# Nanobody substitutions against TfoX

The target is competence protein TfoX from Paenibacillaceae, possibly a single domain of it.

Target sequence: MLMKKTMGLKNIGAKTEPWLREVGVNGYNDLNRIGSVETYRRLKSMYPDKINLLALYALEAALWNIHWLELAPDVKEQLKHEAQAALANTHNSPD

Starting nanobody, numbered sequentially: QVQLVESGGGLVQAGGSLRLSCAASGRILDDYVMGWFRQAQGKEREFVATIKWSGGRAYYTNSVKGRFTISRDDATNTVYLQMNSLKPEDTAIYYCAALRVSKGGMLRDDSDVDYWGQGTQVTVSS

The predicted pose of the binder on its target:
Amino acid sequence: MLMKKTMGLKNIGAKTEPWLREVGVNGYNDLNRIGSVETYRRLKSMYPDKINLLALYALEAALWNIHWLELAPDVKEQLKHEAQAALANTHNSPD
Amino acid sequence: QVQLVESGGGLVQAGGSLRLSCAASGRILDDYVMGWFRQAQGKEREFVATIKWSGGRAYYTNSVKGRFTISRDDATNTVYLQMNSLKPEDTAIYYCAALRVSKGGMLRDDSDVDYWGQGTQVTVSS
């Protein structure tokens, strides 16, 4: 009967929620403000062995209140491309 | 009971710009995915752009990427489509569309739509 309080994000389960809190995401509004790509970059940086592209797709789908399987292939490809660019720029933070 | 009314259509020369507006009445659309579709004469209605209820990231059909921008202003209950670098191929009737967030979906298929506007004609001359 008593359940852990969840973020209420579709596609996001109890295993991932603590990691999201560590990167500043405590619910939908945080995820929307930070965005799926930047959230993924933060998670991948902290947990490179546990975070894959499925997490990126799940985060974006949560923002649209859909299952991640409902993301169109062109949407997934666009997200993947942006995430690759974001990860490449993490090591190059010029002034 | 939502009514969507498009405006801003008209005749424009290739290379020109137009801004379409979609005003909603009857209820506030703060929990709707909003979007634009278009239908050229003799063709099926096609997805153009979609934006989620919370704003932010939007998605576009490939032929308009980099030229069109969808936006929304929840204070005025209005959605916009800024259309730049217009081409004759953009000639169509443009329809505003709304889909409740609770249904799920990205408003990329015309079968997903809860409310349609009546449409506004955009004609791009060469």
């Amino acid at each position: 009967m008593l359940m852990k309080k969840t973020m209420g994000l579709k596609n996001i389960g109890a295993k991932t929620e603590p990691w999201l809190r560590e990167v500043g995401v405590n619910g939908y509004n945080d995820l929307n403000r930070i965005g799926s790509v930047e959230t993924y970059r933060r998670l991948k940086s902290m947990y490179p062995d546990k975070i894959n592209l499925l997490a990126l797709y799940a985060l974006e789908a949560a923002l649209w209140n859909i299952h991640w399987l409902e993301l169109a292939p062109d949407v997934k490809e666009q997200l993947k491309h942006e995430a690759q660019a974001a990860l490449a720029n993490t090591h190059n933070s010029p002034d | 009971q939502v009514q969507l009314v498009e405006s801003g259509g008209g005749l424009v020369q290739a290379g020109g710009s137009l801004r379409l507006s979609c005003a909603a009445s009857g209820r506030i659309l703060d929990d709707y995915v909003m979007g634009w579709f278009r239908q050229a004469q003799g063709k099926e209605r096609e997805f153009v752009a979609t934006i989620k209820w919370s704003g932010g990231r939007a998605y576009y059909t490939n032929s308009v990427k980099g030229r069109f921008t969808i936006s929304r202003d929840d204070a005025t209950n209005t959605v916009y489509l800024q259309m730049n670098s217009l081409k004759p191929e953009d000639t169509a009737i443009y329809y505003c569309a709304a889909l409740r967030v609770s249904k799920g979906g990205m408003l990329r298929d015309d079968s997903d739509v809860d409310y349609w506007g009546q449409g506004t004609q955009v004609t791009v001359s060469s």

All structures here are computer models, and every binding outcome is a prediction drawn from them, not a measurement.

## CDR3 and the surface around target W64

T50I+G105N+R108G was predicted to be strongly deleterious relative to the starting design, which remained the parent. Binder T50 had rested against target W64, G105 had grazed target W64, N65 and I66, and R108 had formed a salt bridge with target D74. The variant could not be placed reliably. Losing the charge pair is one plausible cause.

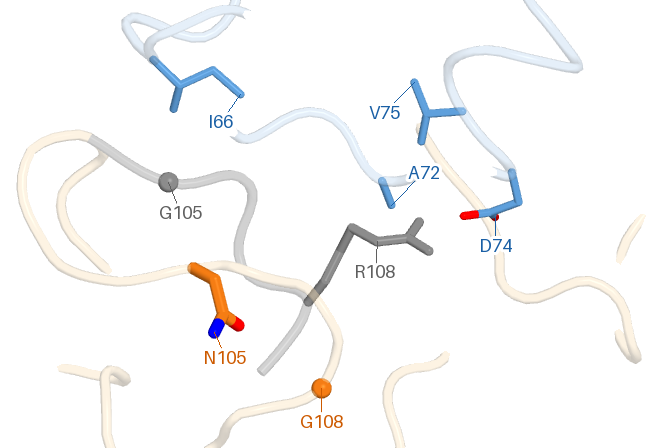
G105N and R108G overlaid on the earlier pose near target I66, A72, D74 and V75, with old side chains gray, new ones orange and target residues blue. Throughout, dashed lines are the polar contacts of just the one model drawn; the discussion ignores those that don't recur across predictions.

I51L+G105T was predicted to be neutral and was not kept. Both binder positions still only brushed target W64, while binder R57 and V101 gained contact with that ring. Position 105 thus seemed to have room for a small side chain.

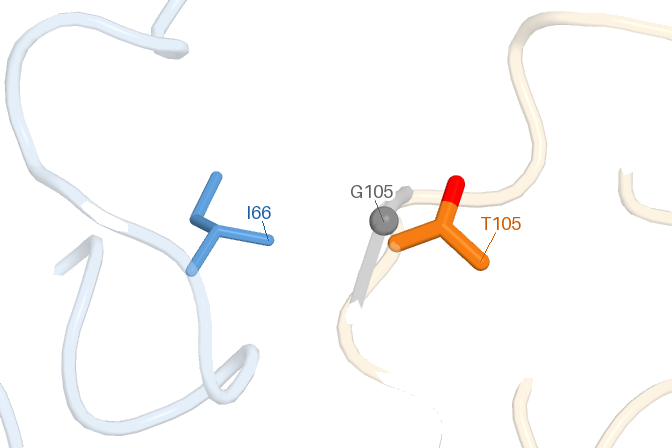
G105T beside target I66.

L29D+L107G scored above the parent and replaced it. Neither binder position touched the target consistently before or after, and binder S54 lost its backbone hydrogen bond to target N32. The contacts do not explain the gain, though altered loop shape might.

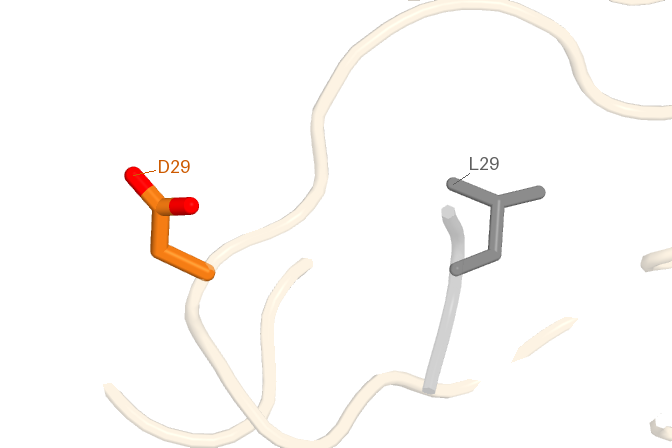
L29D, with the old binder overlaid on the new pose and no target residue close enough to draw.

D31K+G104E+M106S scored far below this new parent and was dropped. Binder D31 and G104 had made only glancing contacts, but M106 had lain against target W64, I66, L71 and V75. No dependable complex emerged. Serine is short and polar, and would probably leave that hydrophobic patch uncovered.

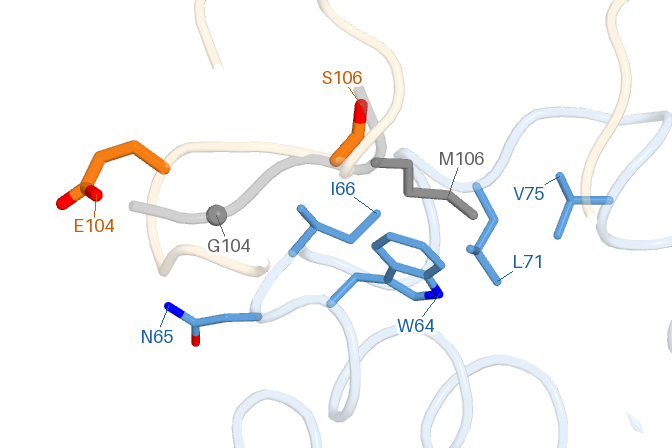
M106S and G104E near target W64, N65, I66, L71 and V75.

## CDR2 facing target N32 and E60

D31S+K52V was predicted to be deleterious, so the parent stayed. Binder K52 had hydrogen-bonded to target Y28 and N32 while leaning on L63 and W64. Valine kept only the W64 contact, S31 lost touch with Y28, and binder S54 lost its bond to N32. New packing by binder T50 and W53 apparently did not compensate.

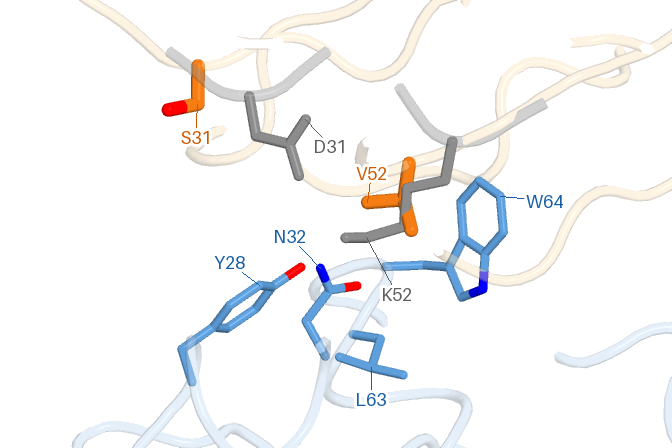
K52V and D31S with target Y28, N32, L63 and W64.

K52F+S54G+V101Q was predicted to be very damaging and was discarded. Binder F52 preserved the packing against target L63 and W64, but the hydrogen bonds from positions 52 and 54 disappeared. Q101 kept its backbone bond to target N65 and reached Y28, and binder W53 gained contacts with Y28 and N32. This suggests that extra packing is a poor substitute for the polar side chains here.

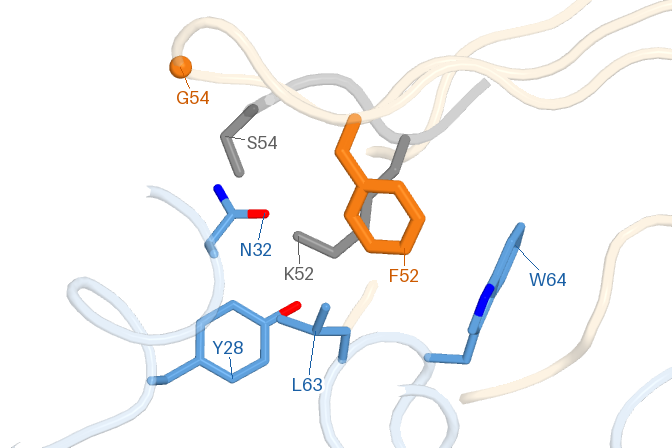
K52F and S54G with target Y28, N32, L63 and W64.

K52I+S54F+Y59E also fell far below the parent, and its placement was uncertain. It removed both side chains that bonded to target N32, along with binder Y59, which had hydrogen-bonded to target E60 and covered W64, V75 and Q78. A glutamate there might also repel E60.

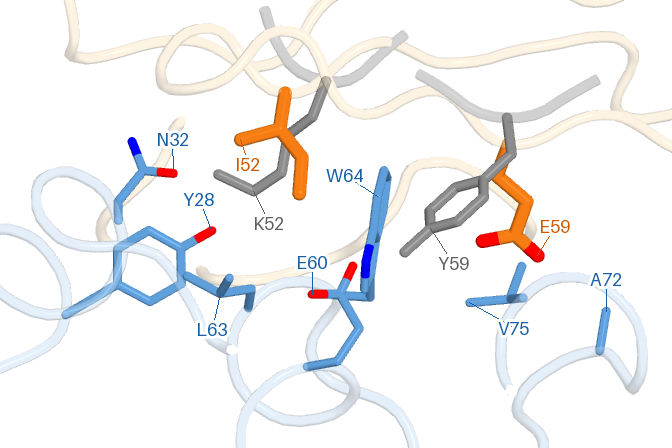
K52I and Y59E among target Y28, N32, E60, L63, W64, A72 and V75.

For G55H+Y59K, the prediction was a severe loss, again leaving the parent in place. Binder G55 had only skimmed target N32. Lysine could in principle pair with target E60, yet no credible binding mode appeared. The tyrosine ring may matter more than charge, or histidine may not suit position 55.

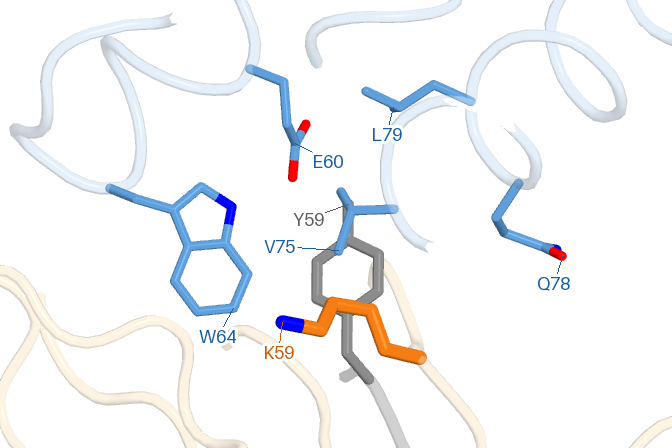
Y59K near target E60, W64, V75, Q78 and L79.

## The target's hydrophobic patch and acidic pair

D31T+M106V scored far below the parent and was set aside, with no reliable geometry. Binder D31 had been marginal to the interface, making M106 the likelier source of the loss. Valine is hydrophobic, but probably too short to span the patch from target W64 to V75.

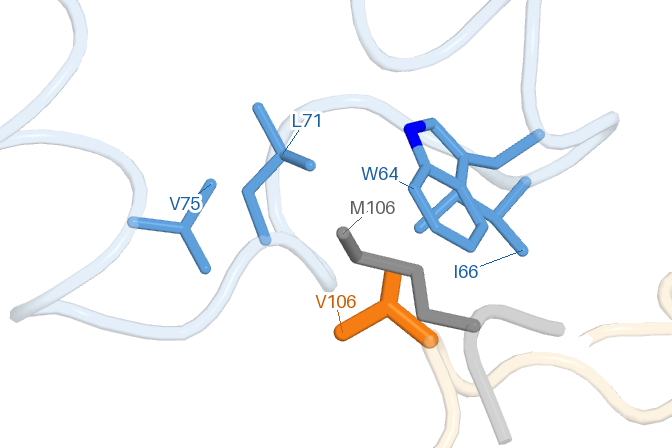
M106V facing target W64, I66, L71 and V75.

V33W+T50I+R57K was predicted to be highly damaging and was not retained. Binder V33 had sat against target W64, with T50 at its edge, and R57 had formed salt bridges with target E60 and E82. The variant had no trustworthy fit. Tryptophan could crowd W64, and lysine keeps the charge without arginine's broad hydrogen-bonding head.

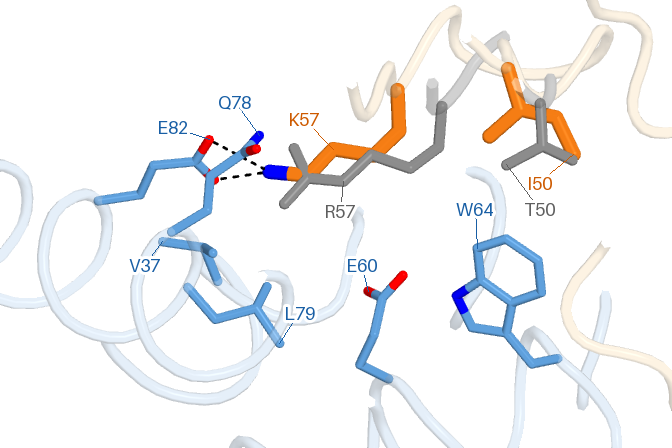
R57K and T50I near target V37, E60, W64, Q78, L79 and E82.

R57G+G104S+R108N likewise scored far below the parent. It removed the binder arginines that paired with target E60, E82 and D74, and added a side chain close to target N65. The complex could not be modeled with confidence, plausibly because those acids had lost their partners.

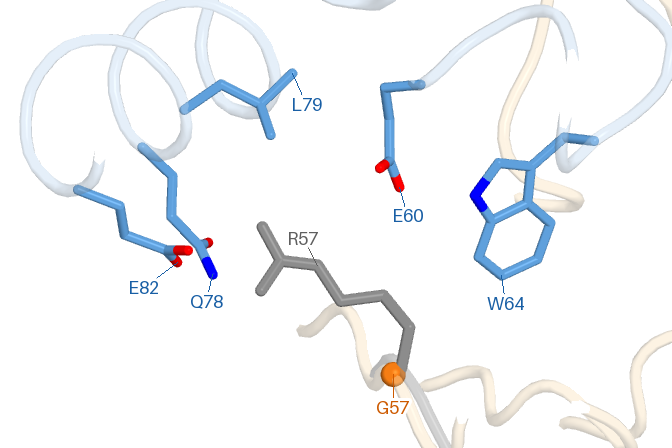
R57G overlaid on the earlier pose, with target E60, W64, Q78, L79 and E82.

A large predicted penalty ruled out K52F+R57H too. Binder K52's hydrogen bonds and R57's salt bridges were both at stake, and no convincing arrangement was found. Histidine is shorter than arginine and mostly uncharged, so it is unlikely to bridge target E60 and E82.

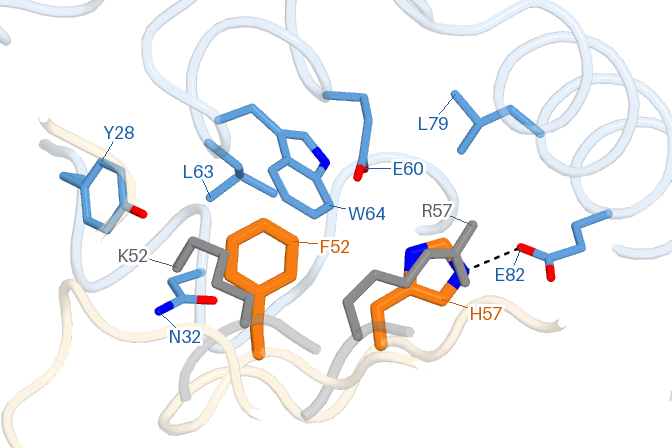
K52F and R57H with target Y28, N32, E60, L63, W64, L79 and E82.

S54E+R57G was predicted to be strongly deleterious and was dropped, although it could still be placed. Binder E54 did not inherit serine's bond to target N32, and G57 lost the salt bridges and most of the contact with target W64. A new backbone bond from binder A58 to target Q78 seemed small compensation.

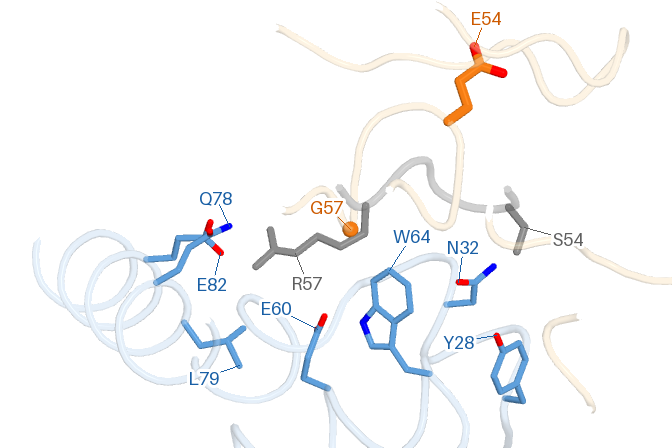
R57G and S54E with target Y28, N32, E60, W64, Q78, L79 and E82.

## Target N65 and the flanks of W64

T50S+V101I+G104S scored far below the parent, which was retained. Binder V101 had made a backbone hydrogen bond to target N65, while T50 and G104 had lightly touched W64. The variant's position was unresolved. Glycine 104 may permit a loop conformation that serine disfavors, but the substitutions cannot be separated here.

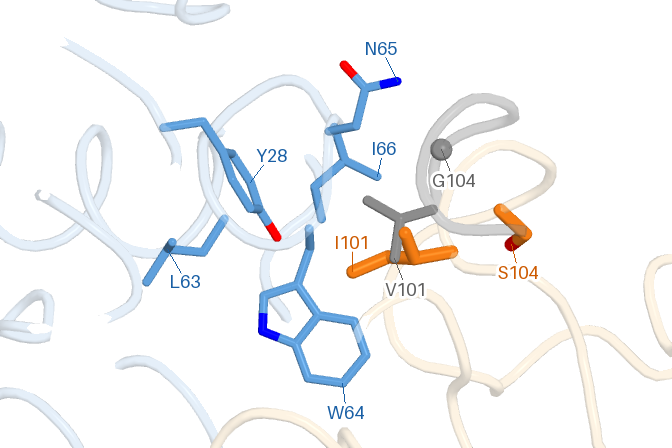
V101I and G104S near target Y28, L63, W64, N65 and I66.

R57S+Y59L+G104M was predicted to be severely damaging and went no further. Binder R57 and Y59 had both engaged target E60 and W64, and no reliable complex formed without them. Serine lacks the charge and leucine the hydroxyl, while methionine may crowd the CDR3 loop.

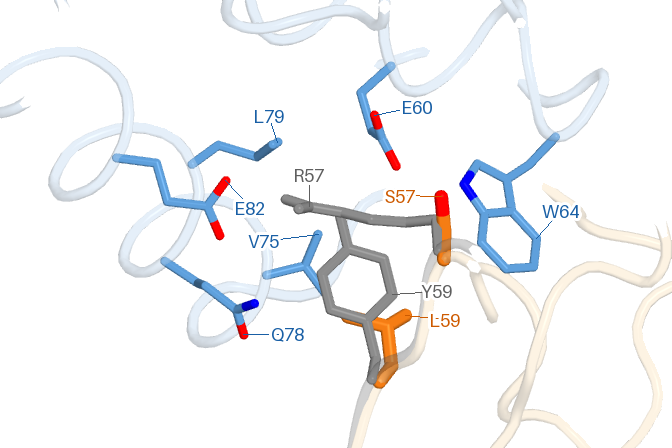
R57S and Y59L overlaid on the earlier pose, with target E60, W64, V75, Q78, L79 and E82.

K52I+M106W came out far below the parent as well, with no settled placement. Isoleucine cannot supply binder K52's bonds to target Y28 and N32. Rigid tryptophan may also fit the hydrophobic patch less well than the flexible methionine it replaced.

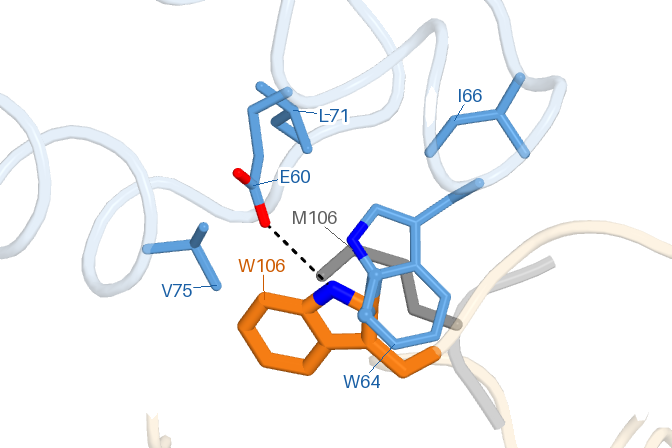
M106W near target E60, W64, I66, L71 and V75.

A58T+V101I+D110E was predicted to be advantageous and became the parent. Binder I101 kept the backbone bond to target N65 and added contact with W64. Position 58 still only grazed target Q78, and 110 stayed off the interface. The extra hydrophobic contact is a reasonable explanation, but V101I was never tested alone and had also appeared in the much poorer T50S+V101I+G104S.

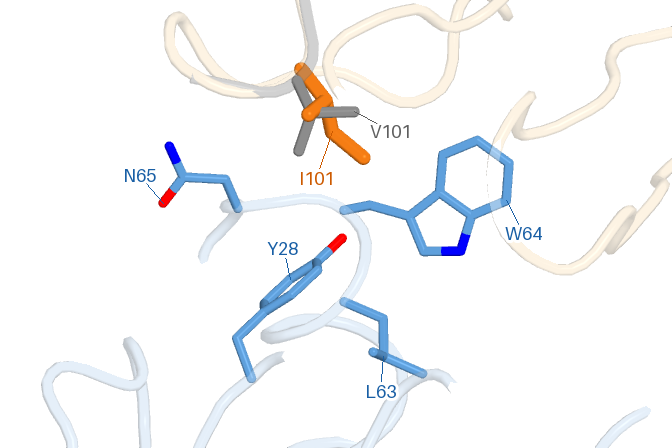
V101I with target Y28, L63, W64 and N65.

## The whole interface

The best design carried L29D+A58T+V101I+L107G+D110E. It scored far above the starting nanobody, with a confidently modeled interface.

Final sequence: QVQLVESGGGLVQAGGSLRLSCAASGRIDDDYVMGWFRQAQGKEREFVATIKWSGGRTYYTNSVKGRFTISRDDATNTVYLQMNSLKPEDTAIYYCAALRISKGGMGRDESDVDYWGQGTQVTVSS

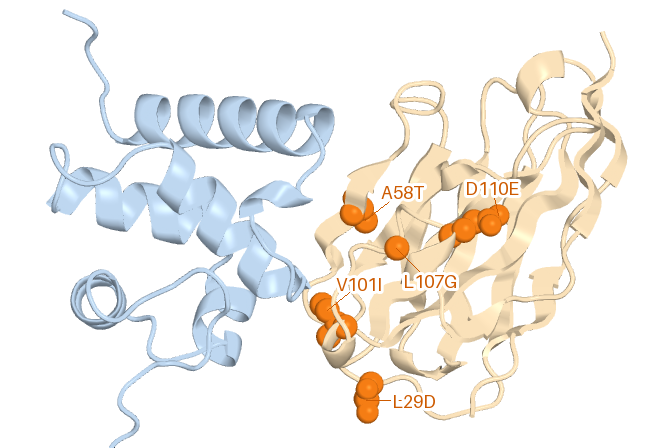
The final complex, with the target pale blue, the binder pale orange and side chains that differ from the start as orange spheres.

Every variant combined substitutions, so preferences at single positions are inferences. The predictions favor surrounding target W64 with binder V33, I101, M106, the Y59 ring and the long stems of K52 and R57. Position 106 appears to need a long, flexible hydrophobic side chain that also reaches target I66, L71 and V75. In the final model, CDR3 adds backbone hydrogen bonds from I101 and S102 to target N65, and from G105 to W64.

Around that center, the predictions favor matched polar partners: K52 for target Y28 and N32, a small hydroxyl at 54 for N32, arginine at 57 for E60 and E82, tyrosine at 59 for E60, and arginine at 108 for D74.

They argue against trading these polar groups for hydrophobic ones, shortening the arginines, shrinking or enlarging M106, or replacing G104. The predicted gains came from variants that left all of these side chains in place and changed the residues around them.